# A nanobody against enamine/imine deaminase

The starting design was a nanobody (VHH) that set all three of its binding loops against enamine/imine deaminase. Every structure and binding effect described here was computed rather than measured, and may be mistaken.

Target sequence: MSQSDIQKYNTNEVMSAVTVFNHTVYLSGQVPNNTSLDIEGQTKEVLAKIDELLALANTDKSRLLSASLFIKNLDDFKTVNAIWIDWMQGHQTPSRATIQADLVNPDWLIEIAVIAAEK

Starting nanobody: QVQLVETGGGLVQPGGSLRLSCTASGFTIGLFAMNWVRQAPGKGLEWLSSIGFGFFGTTYADSVKGRFTISRDNAKNTLYLQMNSLQPDDTAVYFCARAAQFRNKERLDYWGQGTQVTVSS

Structure prediction before any mutation:
Amino acid sequence: MSQSDIQKYNTNEVMSAVTVFNHTVYLSGQVPNNTSLDIEGQTKEVLAKIDELLALANTDKSRLLSASLFIKNLDDFKTVNAIWIDWMQGHQTPSRATIQADLVNPDWLIEIAVIAAEK
Amino acid sequence: QVQLVETGGGLVQPGGSLRLSCTASGFTIGLFAMNWVRQAPGKGLEWLSSIGFGFFGTTYADSVKGRFTISRDNAKNTLYLQMNSLQPDDTAVYFCARAAQFRNKERLDYWGQGTQVTVSS
Repeated sequence: MSQSDIQKYNTNEVMSAVTVFNHTVYLSGQVPNNTSLDIEGQTKEVLAKIDELLALANTDKSRLLSASLFIKNLDDFKTVNAIWIDWMQGHQTPSRATIQADLVNPDWLIEIAVIAAEK
Repeated sequence: QVQLVETGGGLVQPGGSLRLSCTASGFTIGLFAMNWVRQAPGKGLEWLSSIGFGFFGTTYADSVKGRFTISRDNAKNTLYLQMNSLQPDDTAVYFCARAAQFRNKERLDYWGQGTQVTVSS
């Protein structure tokens, strides 16, 4: 058994996209690909990226434990929530926090970081 | 289904330039490190360049450093290789490939079909 029981997927010099430890899956915060999209488009892109990374770690959103949402504009909260509710439809929701924050790229309207359990 | 499709190859004179494109489908290109690799006639695979997942880091093989530039357009899900100052020994089939890491081991798990670049008079 390796000294490291921490598994990592897609690592660069700054972060790992996915880290797995003790049956728990941690994702790096996800940001939009296309920053010309409005909040609806950016949110859908972020959630699709989360689905893709969870699948890379052989889990899915039914196993979410925690979600941290960072939104640039408070006026977007209702739109983000509506998209989140639709995305989570049919699954148990995780613990969640949502805050307003300026993001590292001013064209990012949303970032979402999640933690999930392994299947 | 994961697919990578290279385009932009062709015939070019020594000293010329080409820009290769690699369009990804079935996955989000920005979530993975992406690579360009070439195979010259009768030779093995030669790694050329990588771009890290997200917005981080490019690296280059010494043989192409300063002449080739890797880039990515996440909105278009497309990887690029700008090749300048091409010479006859750059003649090869050029592949784009996705890198994936698992348990701190990296491998190129999906490859395109390749595009031919020929540098000759």

Numbering runs sequentially along each chain, not by an antibody scheme. CDR1 lay against a target helix bearing Lys49, Glu52, Leu53 and Leu56. CDR2 covered the target loop from Asn10 to Ser16 and reached Trp108, while CDR3 met the target's Tyr9, Asn10 and Thr11. Framework residues Asn74 and Ala75 rested on target Asn33 and Asn34.

Each step was compared with the working design, the best one up to that point.

## Step 1: Phe53Ile

Isoleucine replaced CDR2 Phe53, which lay against target Asn10 to Asn12 and Met15 to Ala17. The substitution was expected to reduce affinity and was dropped. No reliable pose emerged; perhaps a short, branched chain could not cover the loop as the ring had.

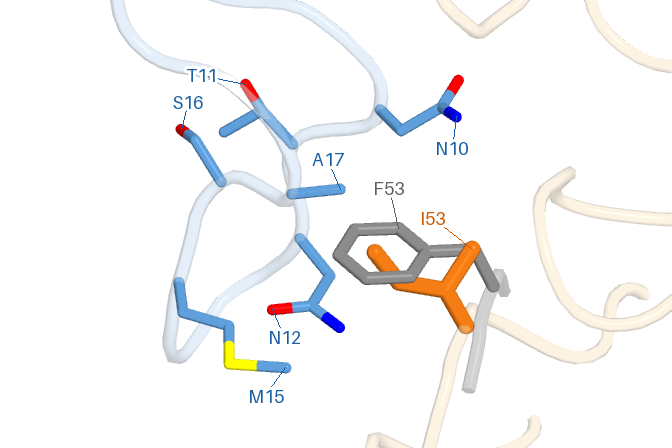
Phe53Ile near target Asn10, Asn12 and Met15, with the old side chain gray, the new orange and target residues blue. The close-ups each come from a single predicted structure, whose polar contacts are dashed; the text follows the consensus of the predictions, so the two can differ.

## Step 2: Thr28Lys

Thr28 in CDR1, which touched target Lys49 and hydrogen-bonded to Glu52, became lysine. Predicted affinity fell, so threonine stayed. The variant could not be placed with confidence, possibly because a long, positive side chain sat poorly beside Lys49.

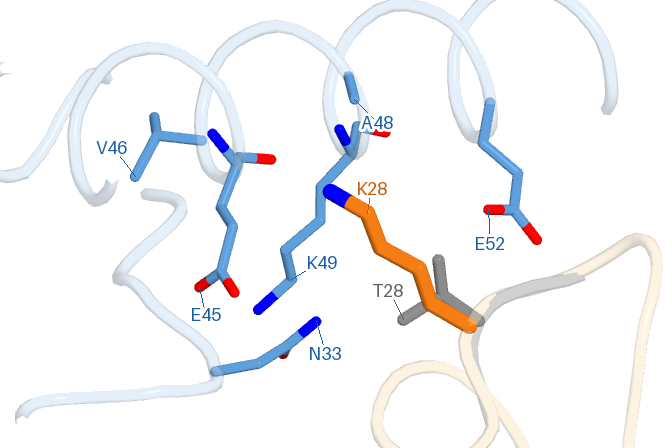
Thr28Lys, overlaid on the earlier pose, near target Lys49 and Glu52.

## Step 3: Phe32Ile and Gly57Pro

CDR1 Phe32, resting on target Asn10 and Leu56, became isoleucine, and CDR2 Gly57, grazing target Glu13, became proline. Together they were expected to reduce affinity, and neither was kept. The modelled placement was uncertain, and either substitution could have been responsible.

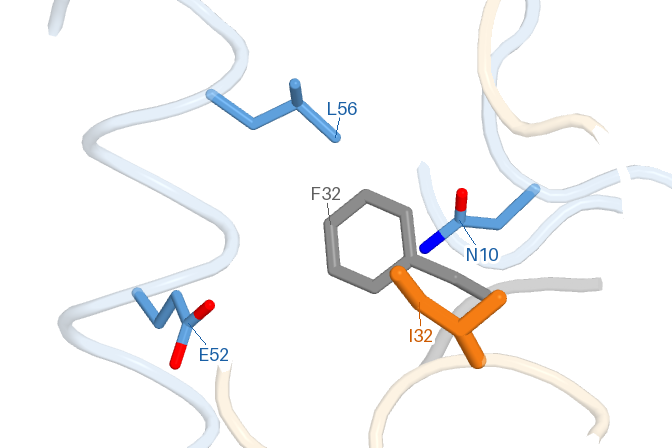
Phe32Ile with target Asn10, Glu52 and Leu56.

## Step 4: Phe27Met

Methionine replaced CDR1 Phe27, which only brushed target Glu52. Expected affinity was about the same, and phenylalanine remained. Methionine made equally faint contact, suggesting a peripheral position, although nanobody Gln101 lost its packing against target Thr11.

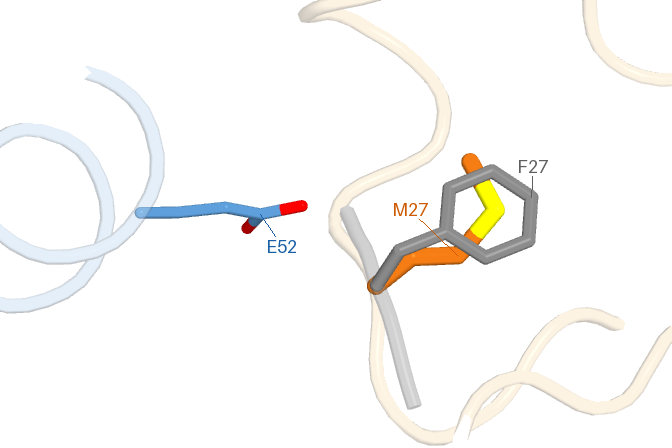
Phe27Met beside target Glu52.

## Step 5: Leu31Asp

Aspartate replaced CDR1 Leu31, which nestled against target Lys49, Glu52 and Leu53 while its backbone bonded to Asn10. This was expected to reduce affinity and was set aside. No dependable pose resulted, plausibly because a charge was costly in a partly nonpolar site next to Glu52.

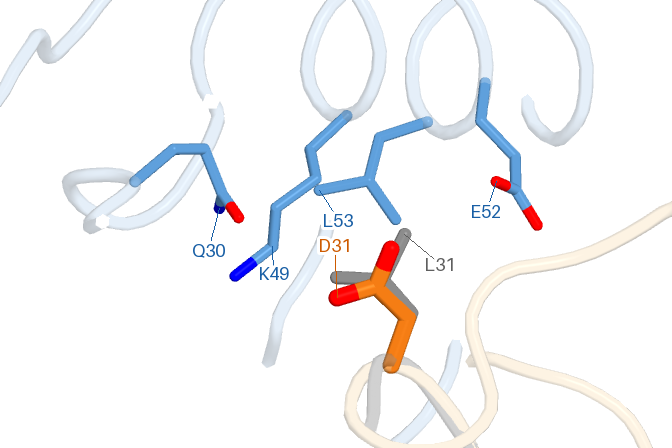
Leu31Asp, overlaid on the earlier pose, with target Lys49, Glu52 and Leu53.

## Step 6: Ala100Ile

Ala100 in CDR3, which scarcely reached target Asn10, became isoleucine. The substitution was expected to enhance affinity greatly and entered the working design.

Ile100 packed against Leu56 of the target helix. Nanobody Gln101 and Arg103 gained backbone-to-backbone hydrogen bonds with target Asn10 and Lys8, respectively, while nanobody Phe56 and Gln101 lost packing against target Asn12 and Thr11. The larger hydrophobic side chain probably anchored CDR3, and its β-branching may have favored an extended backbone that could pair with the target strand.

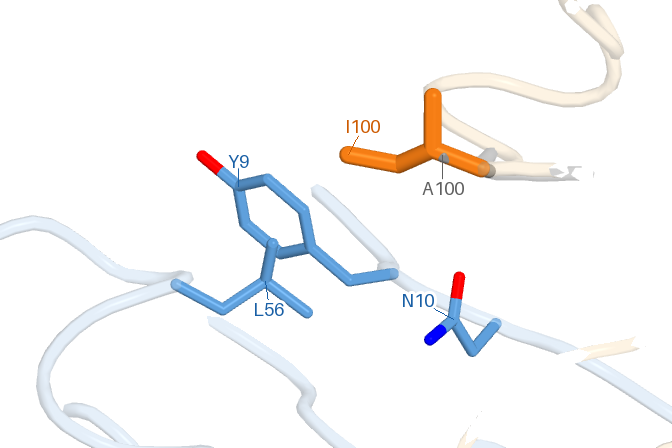
Ala100Ile with target Tyr9, Asn10 and Leu56.

## Step 7: Phe32Glu

CDR1 Phe32, now resting on target Asn10, became glutamate. A large reduction in affinity was expected, and the ring was retained. The complex could not be modelled confidently; lost aromatic bulk or a negative charge near target Glu52 may have been the cause.

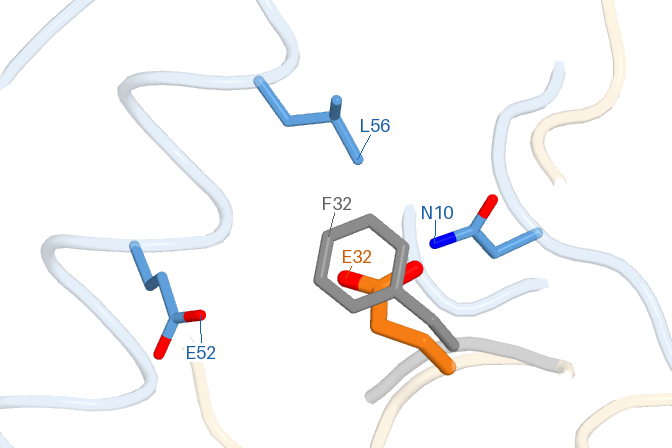
Phe32Glu, overlaid on the earlier pose, near target Asn10, Glu52 and Leu56.

## Step 8: Phe102Ile

Isoleucine replaced CDR3 Phe102, which lay across target strand residues Gln7 and Tyr9. Predicted affinity hardly moved, and the working design stood. Ile102 held only Tyr9, which apparently sufficed, while nanobody Gln101 regained packing against target Thr11.

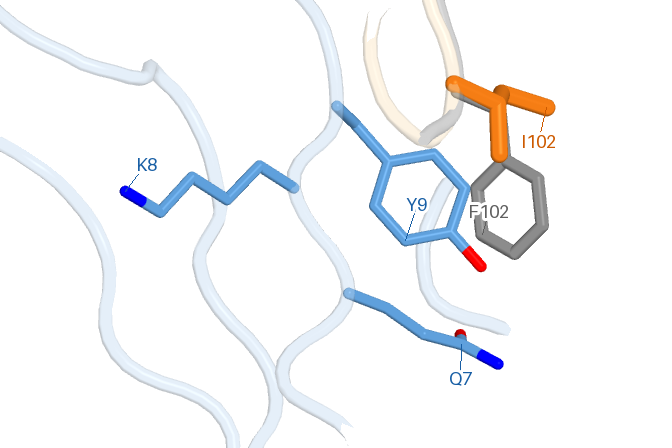
Phe102Ile with target Gln7, Lys8 and Tyr9.

## Step 9: Arg103Asn

Arg103 in CDR3, which touched target Gln7 and paired backbones with Lys8, became asparagine. This was expected to enhance affinity and was carried forward. Asn103 preserved both contacts and added a side-chain hydrogen bond to the Lys8 backbone, so its short amide probably reinforced the strand pairing.

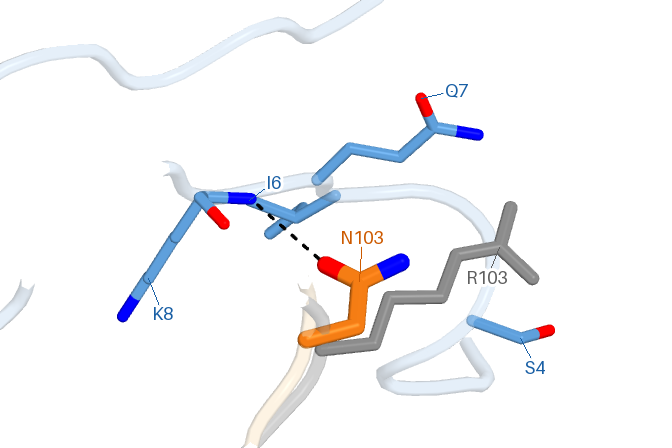
Arg103Asn near target Ile6, Gln7 and Lys8.

## Step 10: Leu31Asn and Phe102His

Nanobody Leu31, on target Lys49, Glu52 and Leu53, became asparagine, and Phe102, on target Gln7 and Tyr9, became histidine. The pair was expected to reduce affinity sharply and was discarded.

Asn31 hydrogen-bonded to Glu52 and the Lys49 backbone, and His102 to Gln7 and Tyr9. Polar groups must shed water to form such bonds, which may therefore have been a poor exchange for hydrophobic contact. Neither substitution was tested alone.

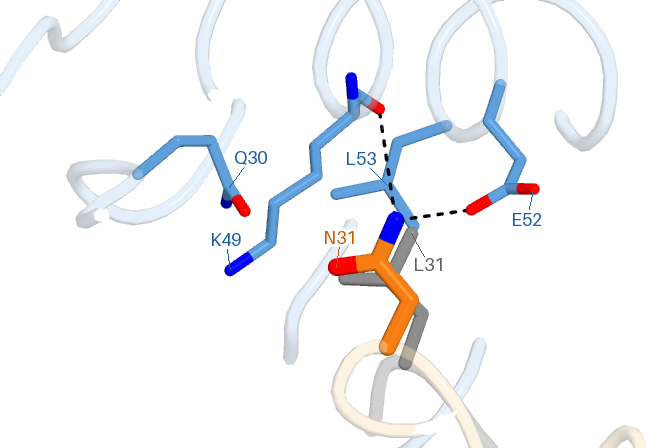
Leu31Asn with target Lys49, Glu52 and Leu53.

## Step 11: Phe53Gln

Glutamine replaced CDR2 Phe53, then touching target Asn10 to Asn12, Met15 and Ala17. Expected affinity declined, so phenylalanine stayed. Gln53 engaged only Asn10, by packing and a hydrogen bond to its backbone, again suggesting that this site needed a broad ring.

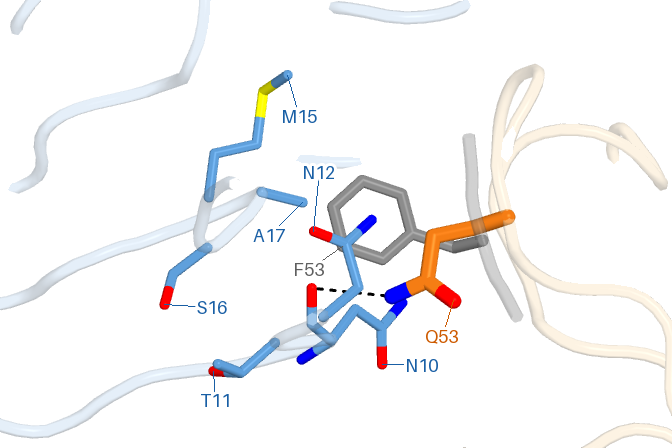
Phe53Gln near target Asn10, Met15 and Ala17.

## Step 12: Phe32Tyr and Phe102Ile

Nanobody Phe32, by now only skimming target Asn10, Glu52 and Leu56, became tyrosine, while Phe102, on target Gln7 and Tyr9, became isoleucine. Little change in affinity was expected, and neither was adopted. Tyr32 hydrogen-bonded to Glu52 and Ile102 held Tyr9. Keeping a ring at position 32 may explain why it was tolerated.

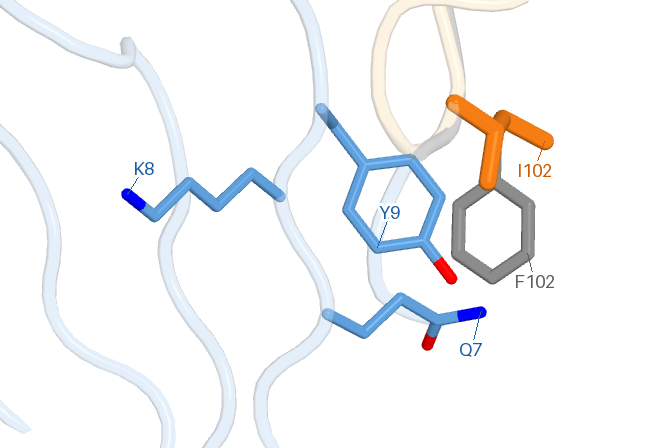
Phe102Ile beside target Gln7, Lys8 and Tyr9.

## Step 13: Gln101Tyr

Tyrosine replaced CDR3 Gln101, whose backbone bonded to target Asn10 and whose side chain bonded to the Thr11 backbone. It was expected to reduce affinity and was not kept. Tyr101 retained the backbone bonds and leaned on Asn10, but this apparently did not repay the lost bond to Thr11.

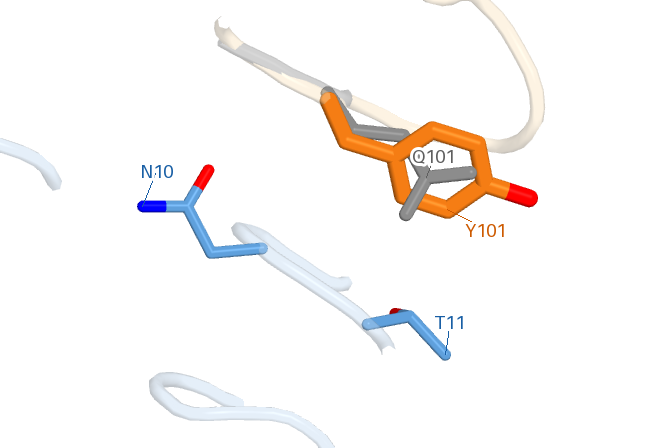
Gln101Tyr with target Asn10 and Thr11.

## Step 14: Phe102Val

CDR3 Phe102, spanning target Gln7 and Tyr9, became valine. Predicted affinity was essentially unchanged, and phenylalanine remained. Like isoleucine, valine kept Tyr9 alone, implying that the ring's reach to Gln7 added little.

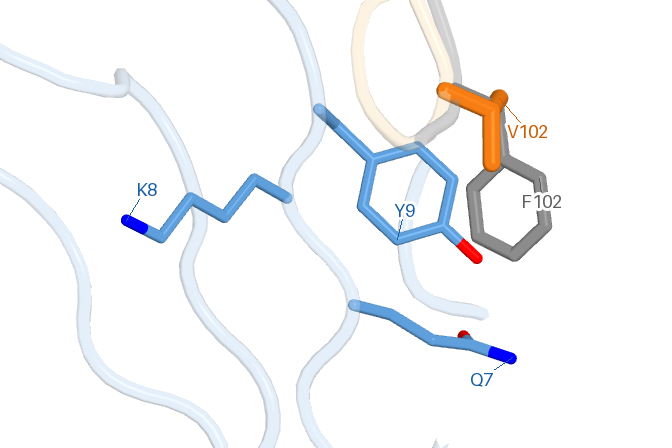
Phe102Val near target Gln7, Lys8 and Tyr9.

## Step 15: Phe27Pro and Phe56Trp

Proline replaced CDR1 Phe27, which grazed target Glu52, and tryptophan replaced CDR2 Phe56, which lay on target Asn12 and Val14. The combination was expected to reduce affinity greatly and was dropped.

Pro27 met target Ala48, Lys49 and Glu52, Trp56 met Asn12 and Glu13, and nanobody Asn103 gained a bond to target Gln7. However, nanobody Thr28, Leu31 and Phe53 lost their backbone hydrogen bonds to the target. Proline's rigidity, tryptophan's bulk or both may have displaced the loops.

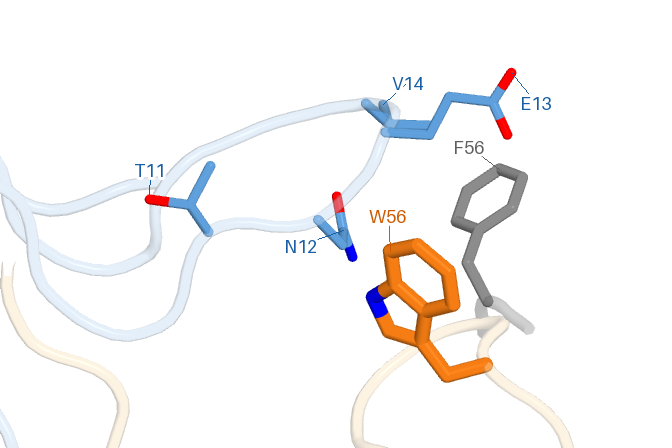
Phe56Trp with target Asn12, Glu13 and Val14.

## Step 16: Gly30Ser and Phe56Gly

CDR1 Gly30, which had no lasting target contact, became serine, and CDR2 Phe56, on target Asn12 and Val14, became glycine. Enhanced affinity was expected, and both joined the working design.

Ser30 hydrogen-bonded to target Asn33, while Gly56 merely brushed Asn12 and Glu13. The nanobody's Gly57 backbone bonded to target Glu13, and its Phe55 recovered contact with target Trp108. Removing the ring may have let CDR2 settle closer, but the gain could not be assigned to either substitution.

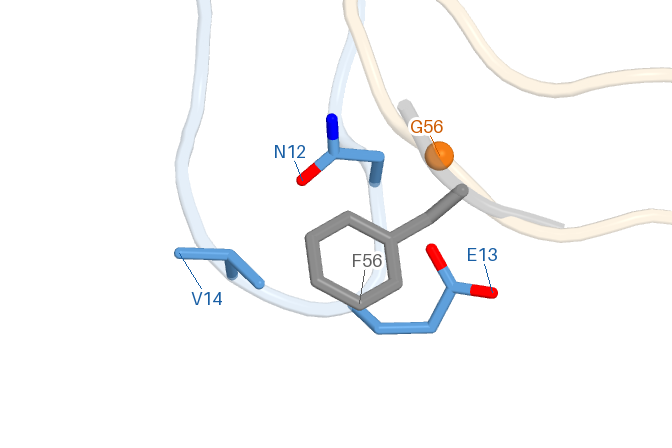
Phe56Gly with target Asn12, Glu13 and Val14.

## Step 17: Phe27Leu and Phe53Tyr

Nanobody Phe27, at the fringe of target Glu52, became leucine, and Phe53, covering target Asn10 to Asn12 and Met15 to Ala17, became tyrosine. Expected affinity stayed about level, and neither was retained. Tyr53 kept Asn10, Met15, Ala17 and the backbone bond to Asn12, and added a hydrogen bond to target Gln30. Nanobody Thr28 lost contact with target Lys49. Gains and losses may have balanced.

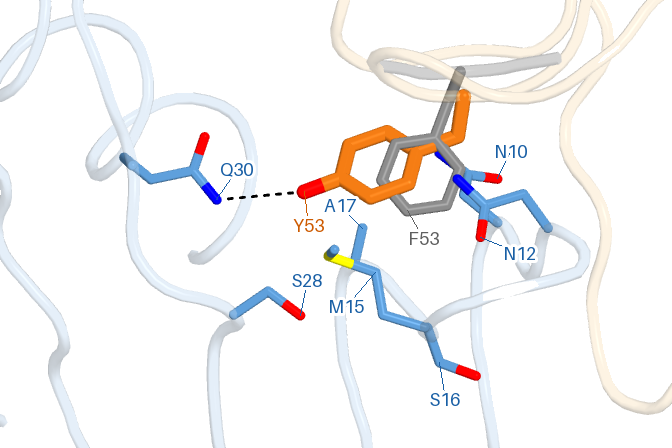
Phe53Tyr near target Asn10, Met15, Ala17 and Gln30.

## The final design

The best design combined Gly30Ser, Phe56Gly, Ala100Ile and Arg103Asn. Together they were expected to enhance affinity greatly over the start, and the interface was modelled with confidence.

Final nanobody: QVQLVETGGGLVQPGGSLRLSCTASGFTISLFAMNWVRQAPGKGLEWLSSIGFGFGGTTYADSVKGRFTISRDNAKNTLYLQMNSLQPDDTAVYFCARAIQFNNKERLDYWGQGTQVTVSS

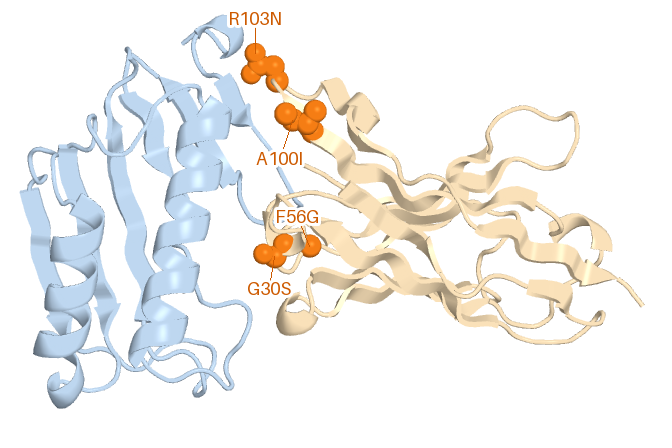
The final complex, with the target pale blue, the nanobody pale orange and side chains that differ from the start as orange spheres.

## What the target wants from a binder

The predictions favored a CDR3 running along the target strand, with hydrophobic Ile100 against target Leu56 and the amides of Gln101 and Asn103 bonded to the target backbone. Nanobody position 102 accepted phenylalanine, isoleucine or valine against target Tyr9.

In CDR1 they favored small, hydrogen-bonding Thr28 and nonpolar Leu31 on the target helix, with an aromatic ring at 32. CDR2 fared best with a ring at 53 across the target loop, and with Gly56 accompanied by Ser30 in CDR1.

The predictions disfavored lysine at nanobody position 28, acidic residues at 31 or 32, loss of the ring at 53 and tyrosine at 101. They also disfavored the pairs Ile32 with Pro57, Asn31 with His102, and Pro27 with Trp56. New contacts tended not to help when they came at the cost of hydrophobic surface or backbone hydrogen bonds.